Target, a DUF3421 domain-containing protein from Macrostomum lignano: MSTFKSSGGKGVDLCLSWVNAANGEIPAGAVSIGGDVFVARCFSDGELLPGKVAAGHNSCYAPYDGEEKCCDTYQVLCETCNHGLTGGPGFEWVAWSGNTAPKHALISGSDQGRPLYVAKANIDGEWCAGKYIPDYGKAYFSCGGAEHEKEDDFEVLVMCTRSG

Starting minibinder: MEEKIEEAKEAFKKAREENPDADTVVIRLILDGEIEVRDFQLNIDEDDDVDEVFEEAKKAIKERAEYFREKGVDVSLKYSVYKGPELLVESN

Here is the predicted structure of the unmutated complex.
């Protein structure tokens, strides 16, 4: 059973924070998706774009308009406090598809007013983070210098209800 | 600043008059024109007490804003109201 509770809407999530970083820095508590890859976002082309930063790399990479955008300054999604106890993180990854958003999915960015959700997937053996856009029914990832799109076989980051 | 949080609450309640399933408010602190390190996302289900959610959010937002104000940083707020992935309201 998921630790996710819909009745906990009064639980403002205070355990996840976007921490400013640059030039390959990965702050303590960074949310990992596997393979030393972490959830990040950067401001590019007038929009706040979810993507990734990987150990050994100097930039955040985010998918936008058919391209991989590269940002030397970015924000990393971090757990900045224990979720009340030692019982687990304040979020979970939910397998998803279609044209809706999972309940309580974290809104991490925007594209022309359209909320962007955090997605992860394994593409050709590489863990990638990127964005899910319900209007398009697709998730997008930066991998290998290119933008990849997927209609399924990805997960969306969802906030868990916590003590309020 | 409390006025902007109250504005967000009223915007959400008004949005629910036309869209009863509106369920999300994002409040962002803007620091001297830059986006704050933390967004405040309020997930508000149908059976939740909206006033209680906003009171909890207000406490957290004021604490964070005061931290920056003590450092001499100007703080302003923006908010957005959603029905799932649909933007219903965006503040100026």
């Amino acid at each position: 059973m998921s630790t996710f509770k819909s009745s906990g809407g009064k639980g403002v999530d205070l355990c996840l924070s976007w921490v400013n970083a640059a030039n390959g820095e990965i702050p303590a508590g960074a949310v990992s998706i596997g393979g030393d890859v972490f959830v990040a976002r950067c401001f590019s082309d007038g929009e706040l774009l979810p993507g990734k930063v990987a150990a050994g790399h100097n930039s955040c990479y985010a998918p936008y308009d058919g391209e991989e955008k590269c940002c030397d300054t970015y924000q990393v999604l971090c757990e900045t406090c224990n979720h009340g106890l030692t019982g687990g993180p304040g979020f979970e990854w939910v397998a998803w598809s279609g044209n809706t958003a999972p309940k309580h999915a974290l809104i991490s960015g925007s594209d022309q007013g359209r909320p962007l959700y955090v997605a992860k997937a394994n593409i050709d053996g590489e863990w990638c983070a990127g964005k899910y856009i319900p209007d398009y029914g697709k998730a997008y990832f930066s991998c290998g210098g290119a933008e990849h799109e997927k209609e399924d076989d990805f997960e969306v980051l969802v906030m868990c209800t916590r003590s309020g | 600043m409390e006025e902007k949080i109250e504005e967000a609450k009223e915007a959400f309640k008004k949005a629910r008059e036309e869209n009863p399933d509106a369920d999300t408010v994002v409040i962002r602190l803007i620091l001297d024109g830059e986006i704050e390190v933390r967004d405040f996302q309020l997930n508000i289900d149908e059976d939740d007490d909206v006033d209680e959610v906003f009171e909890e959010a207000k406490k957290a937002i004021k604490e964070r804003a005061e931290y920056f104000r003590e450092k001499g940083v100007d703080v302003s707020l923006k908010y957005s109201v959603y029905k799932g992935p649909e933007l219903l309201v965006e503040s100026n």

Every structure and effect described here comes from computational prediction, and none has been measured.

## Variant 1

Problem: Is the D48Q+G84F variant a weaker or stronger partner for the target?

Solution: Much weaker, the prediction suggests. In the starting binder, loop residue D48 rests against target G9, and G84 grazes target Y117. The variant has no reliable pose. The lost charge or the bulky ring could be responsible, and both mutations are dropped.

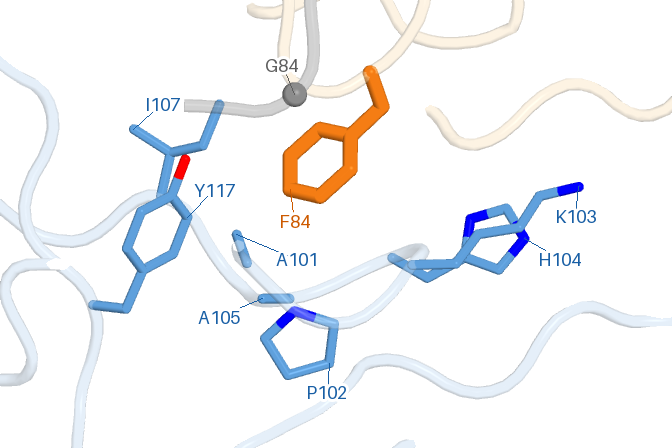
G84F near target A105, I107 and Y117, with the old side chain gray, the new one orange and target residues blue. Here and below, any dashes link polar atoms that lie close in one sampled model; the description keeps to bonds found in a majority of the models.

## Variant 2

Problem: Following V26S+E36R+P85A, how does the binder compare with the starting design?

Solution: It is predicted to bind far worse, in a shifted pose. On the first strand, small, polar S26 loses valine's packing against target I107, a plausible cost. R36 moves to target N20 from the vicinity of R41 and Q75, while A85 keeps proline's contacts with target Y117 and P134.

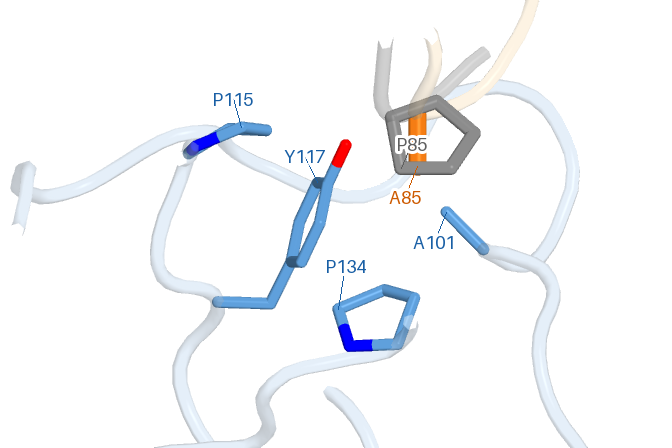
P85A beside target Y117 and P134.

## Variant 3

Problem: Is E36L+E63T+R64K a help, a hindrance, or neither for binding?

Solution: A predicted help, and all three mutations carry forward. On the second strand, E36 skims target R41 and Q75, whereas L36 skims only Q75. Binder positions 63 and 64, in the second helix, make no lasting contact before or after. The contacts do not explain the gain.

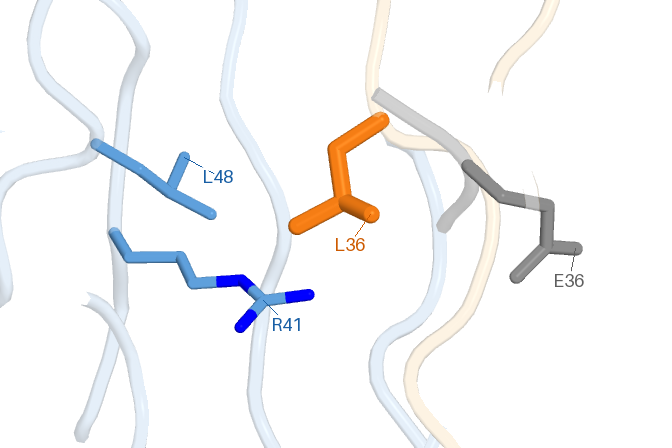
E36L near target R41 and L48, with the old binder laid onto the new pose.

## Variant 4

Problem: What is R38M+D39W+Q41Y likely to do to binding?

Solution: Likely diminish it greatly, with no dependable pose predicted. In the best design so far, binder R38 is marginal, but D39 forms a salt bridge with target R41 and backbone hydrogen bonds with target M1 and S2. Binder Q41 hydrogen-bonds to the backbone of target A105 and I107. Large aromatics probably cannot reproduce these side-chain interactions.

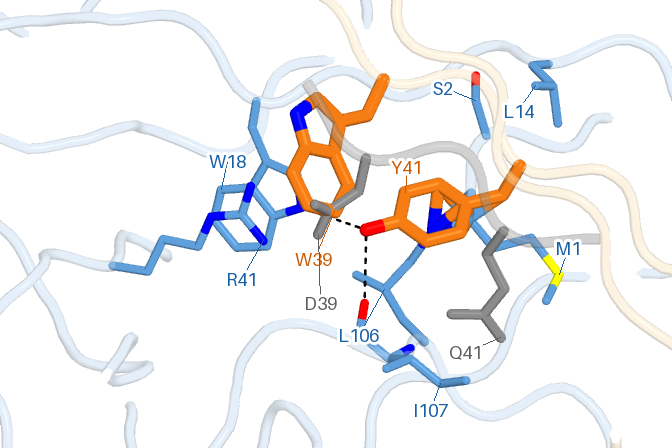
Q41Y+D39W near target W18, R41 and I107.

## Variant 5

Problem: Does Q41F+N43T make a weaker or stronger partner?

Solution: Much weaker, it appears from the model, which finds no convincing pose. Binder Q41 packs against target I107 and M159 as well as bonding to backbone. Phenylalanine offers packing but no side-chain hydrogen bonds. Threonine may also fit poorly where binder N43 lies against target H104.

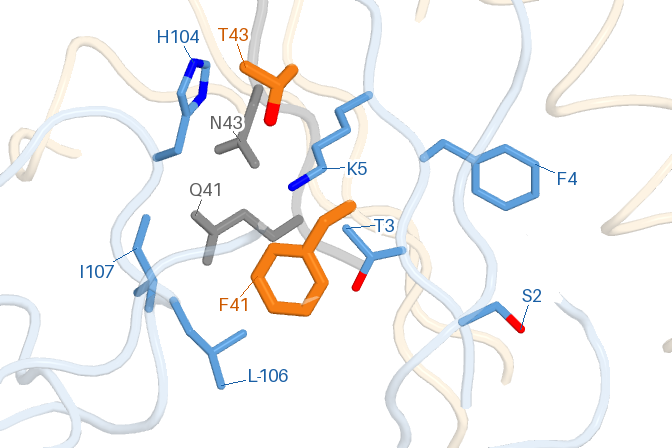
Q41F+N43T near target H104, L106 and I107.

## Variant 6

Problem: Following N43V+D48N, how does binding compare with the best design so far?

Solution: It is computed to be far worse, and the pose is uncertain. Valine puts a branched, nonpolar group where binder N43 meets target H104. Neutral asparagine cannot keep the salt bridge that binder D48 now makes with target K5. Either change could matter.

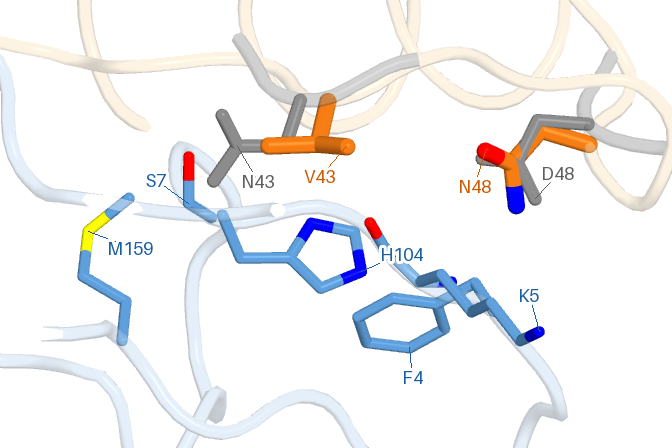
N43V+D48N near target K5 and H104.

## Variant 7

Problem: What is the verdict on E56N+A57G: help, hindrance, or neither?

Solution: A help, by prediction, and both mutations carry forward. Neither helix position had a steady contact. Now N56 packs against target G9 and hydrogen-bonds to the backbone of target K10, while G57 brushes target V12.

The pose shifts too. Binder N43 gains a backbone hydrogen bond with target G11, and binder D48 and V53 engage target K10 through a salt bridge and packing, respectively. Binder Q41 loses its packing on target I107. The smaller residues may let the helix settle against this glycine-rich loop.

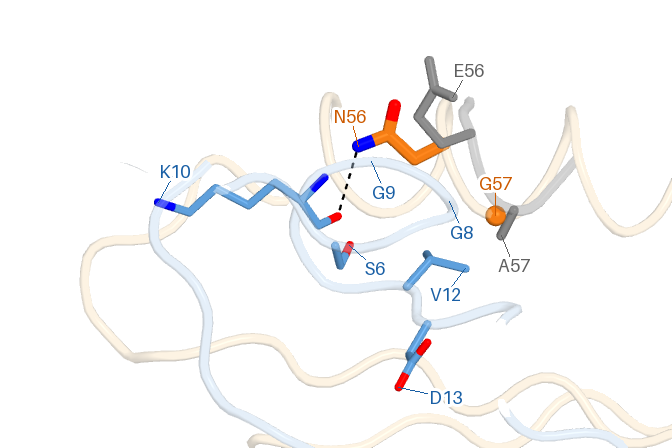
E56N+A57G beside target G9, K10 and V12.

## Variant 8

Problem: What is E52M+V53P+P85E likely to do to binding?

Solution: Likely reduce it sharply, as no trustworthy pose is predicted. Binder E52 only grazes target K10, but V53 packs against K10 and G11, and proline could distort its helix. Charged glutamate may also be a poor substitute for P85 against target Y117 and P134.

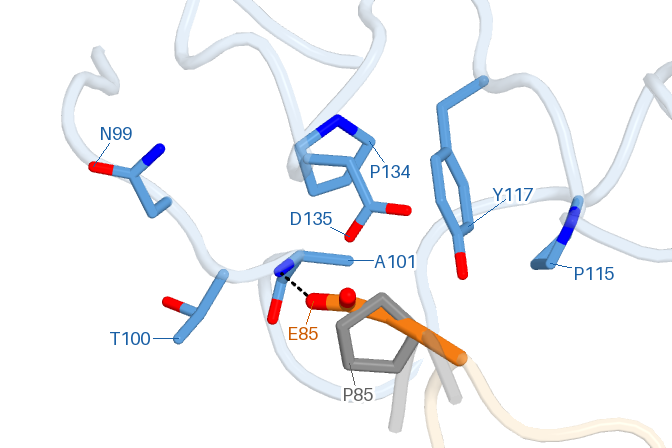
P85E beside target Y117 and P134.

## Variant 9

Problem: Is V37Y+D39E+Y82V a weaker or stronger partner?

Solution: Weaker in the model, although many contacts persist. Y37 retains the backbone hydrogen bond to target Q75. E39 keeps the salt bridge with target R41 and adds contact with target W18. V82 still meets target I107 and P115, while binder P85 loses target Y117. Valine may cover less surface than tyrosine, but the cause is unclear.

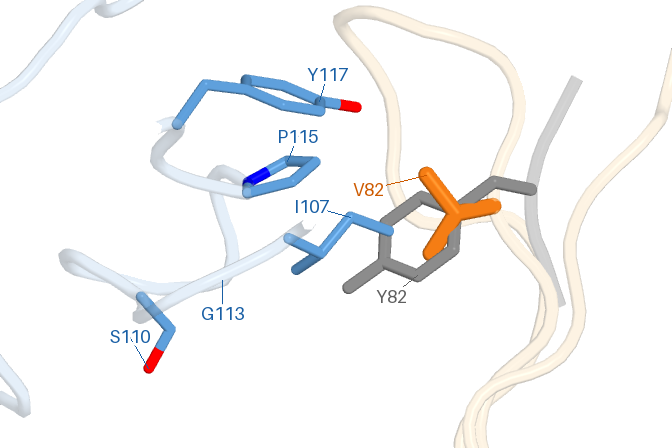
Y82V beside target I107 and P115.

## Variant 10

Problem: Following N56E+K64R, how does the binder compare with the best design so far?

Solution: It is predicted to bind worse. E56 packs against target K10 but loses asparagine's backbone hydrogen bond and its contact with target G9. The salt bridge from binder D48 to target K10 also disappears. Binder position 64 remains out of contact, suggesting that a neutral amide at 56 suits this loop better than an acid, despite the nearby lysine.

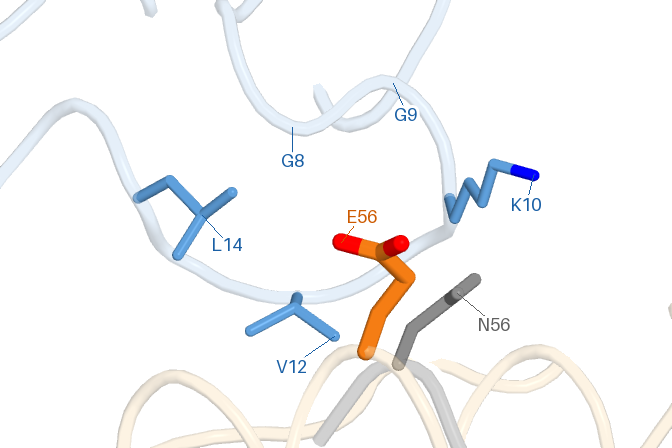
N56E beside target G9 and K10.

## Variant 11

Problem: Does Q41L+V53M help binding, hinder it, or neither?

Solution: A large predicted hindrance, leaving no credible pose. Leucine is close to glutamine in size but lacks the amide that bonds to the backbone of target A105 and I107. Methionine may be too long for the place binder V53 fills against target K10 and G11.

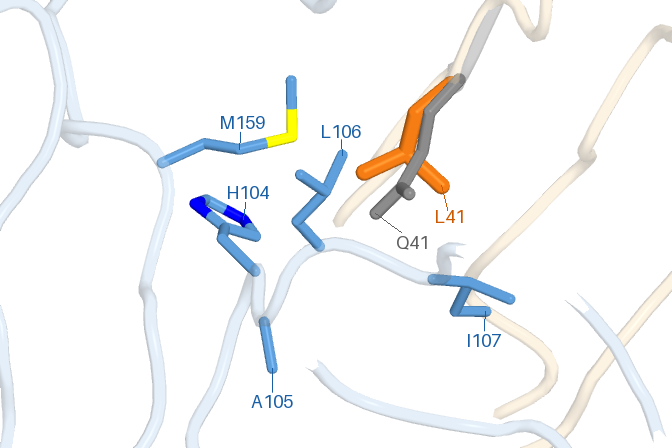
Q41L near target A105, I107 and M159, with the variant laid onto the earlier design's pose.

## Variant 12

Problem: What is D39G+N43S+V53L likely to do to binding?

Solution: Likely weaken it greatly, and the model cannot place the binder reliably. Glycine removes the acid paired with target R41. Serine could keep the backbone bond to target G11 but offers less surface to target H104. Leucine adds bulk beside target K10. Their effects cannot be separated.

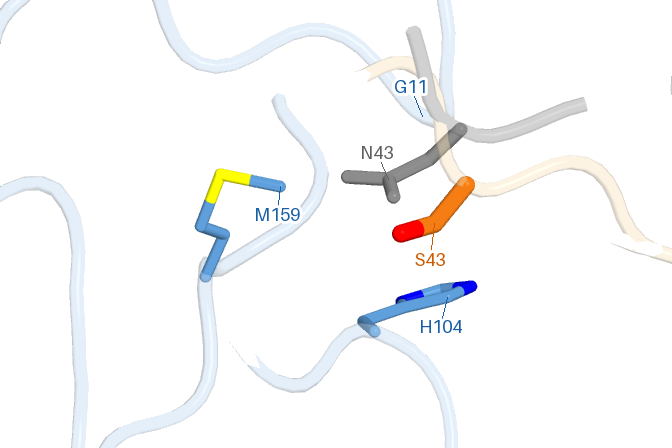
N43S near target G11, H104 and M159.

## Variant 13

Problem: Is T24V+L36M a weaker or stronger partner?

Solution: Weaker, according to the prediction. Binder position 24 grazes target I107 with either side chain. L36 brushes target N20, whereas M36 makes a backbone hydrogen bond to target Q75. These contacts leave the decline unexplained.

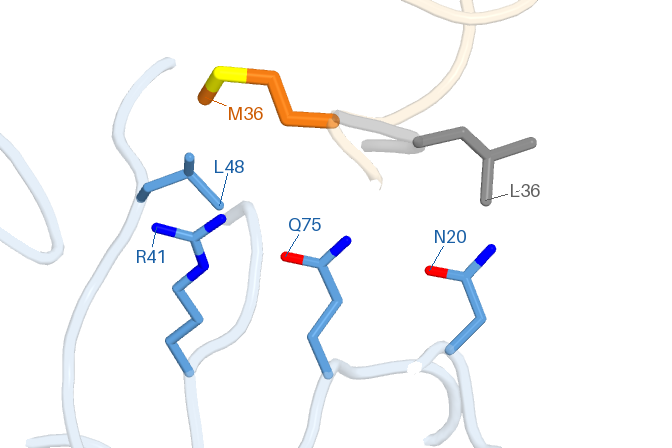
L36M near target N20 and Q75.

## Variant 14

Problem: Following E34K+V37I+L87M, how does binding compare with the best design so far?

Solution: It is predicted to be comparable, and the mutations are not kept. Binder position 34 makes no steady contact with either charge. I37 loses valine's backbone bond to target Q75, M87 packs on target G113 as leucine did, and binder G84 gains a backbone bond to target Y117. These small changes may offset one another.

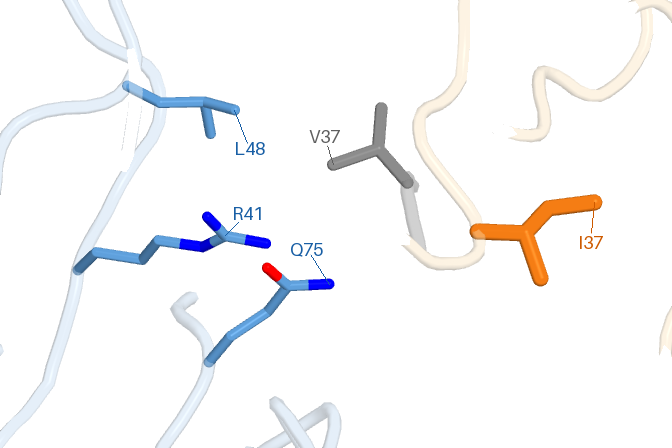
V37I near target R41, L48 and Q75.

## Variant 15

Problem: Is V26Y+F40L+T63L a help, a hindrance, or neither?

Solution: A predicted help, and all three mutations are kept. Y26 preserves valine's packing on target I107 and reaches target G109, packing against it and hydrogen-bonding to its backbone. L40 only skims target V12 and L14, where phenylalanine packed on L14. L63 adds a faint touch on target L14. Binder Q41 regains packing on target I107, and binder Y82 bonds to the backbone of target G113. Tyrosine's reach is a plausible contributor, though it is never tested alone.

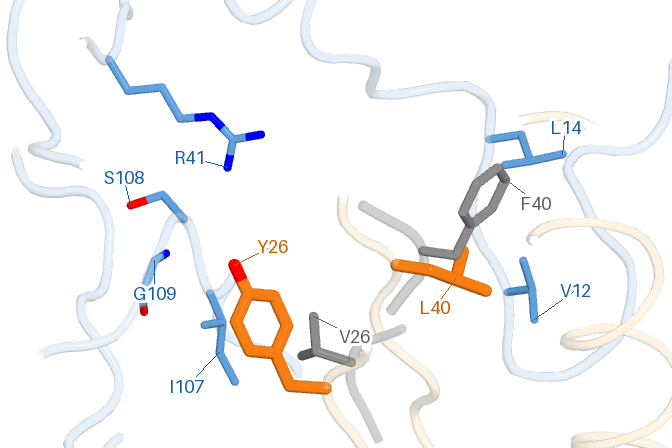
V26Y+F40L near target L14, I107 and G109.

## What the target wants

The best design overall carries V26Y+E36L+F40L+E56N+A57G+E63L+R64K. It is predicted to bind far better than the start, with a confidently modelled interface.

Final sequence: MEEKIEEAKEAFKKAREENPDADTVYIRLILDGEILVRDLQLNIDEDDDVDEVFENGKKAIKLKAEYFREKGVDVSLKYSVYKGPELLVESN

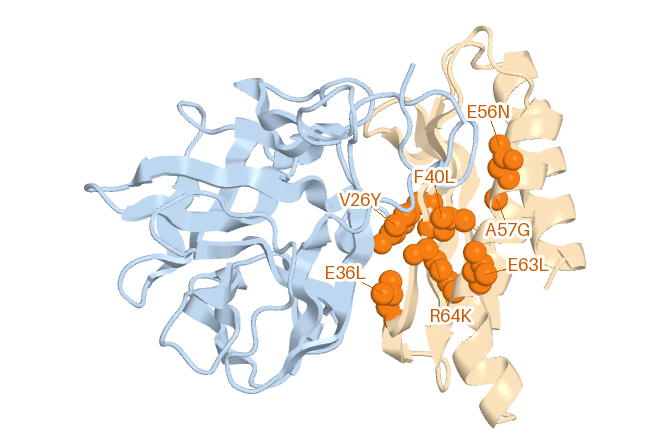
The final complex, with the target pale blue, the binder pale orange and side chains that differ from the start as orange spheres.

The predictions favor a binder strand with an acid at 39 for target R41, glutamine at 41 for the backbone of target A105 and I107, and asparagine at 43 beside target G11 and H104. Binder D45 adds a salt bridge to target K103.

Around target I107, they favor tyrosines at binder positions 26 and 82, which combine packing with hydrogen bonds to target backbone. Binder P85 covers target Y117 and P134. Along the target's G9 to V12 loop, they favor D48, compact V53, and N56 paired with G57.

Changes to avoid include aromatic or nonpolar replacements for binder Q41, loss of the acids at 39 or 48, replacement of N43, and proline or longer side chains at 53. Each appears only in variants predicted to bind far worse, but always alongside other mutations, so the individual costs remain inferences.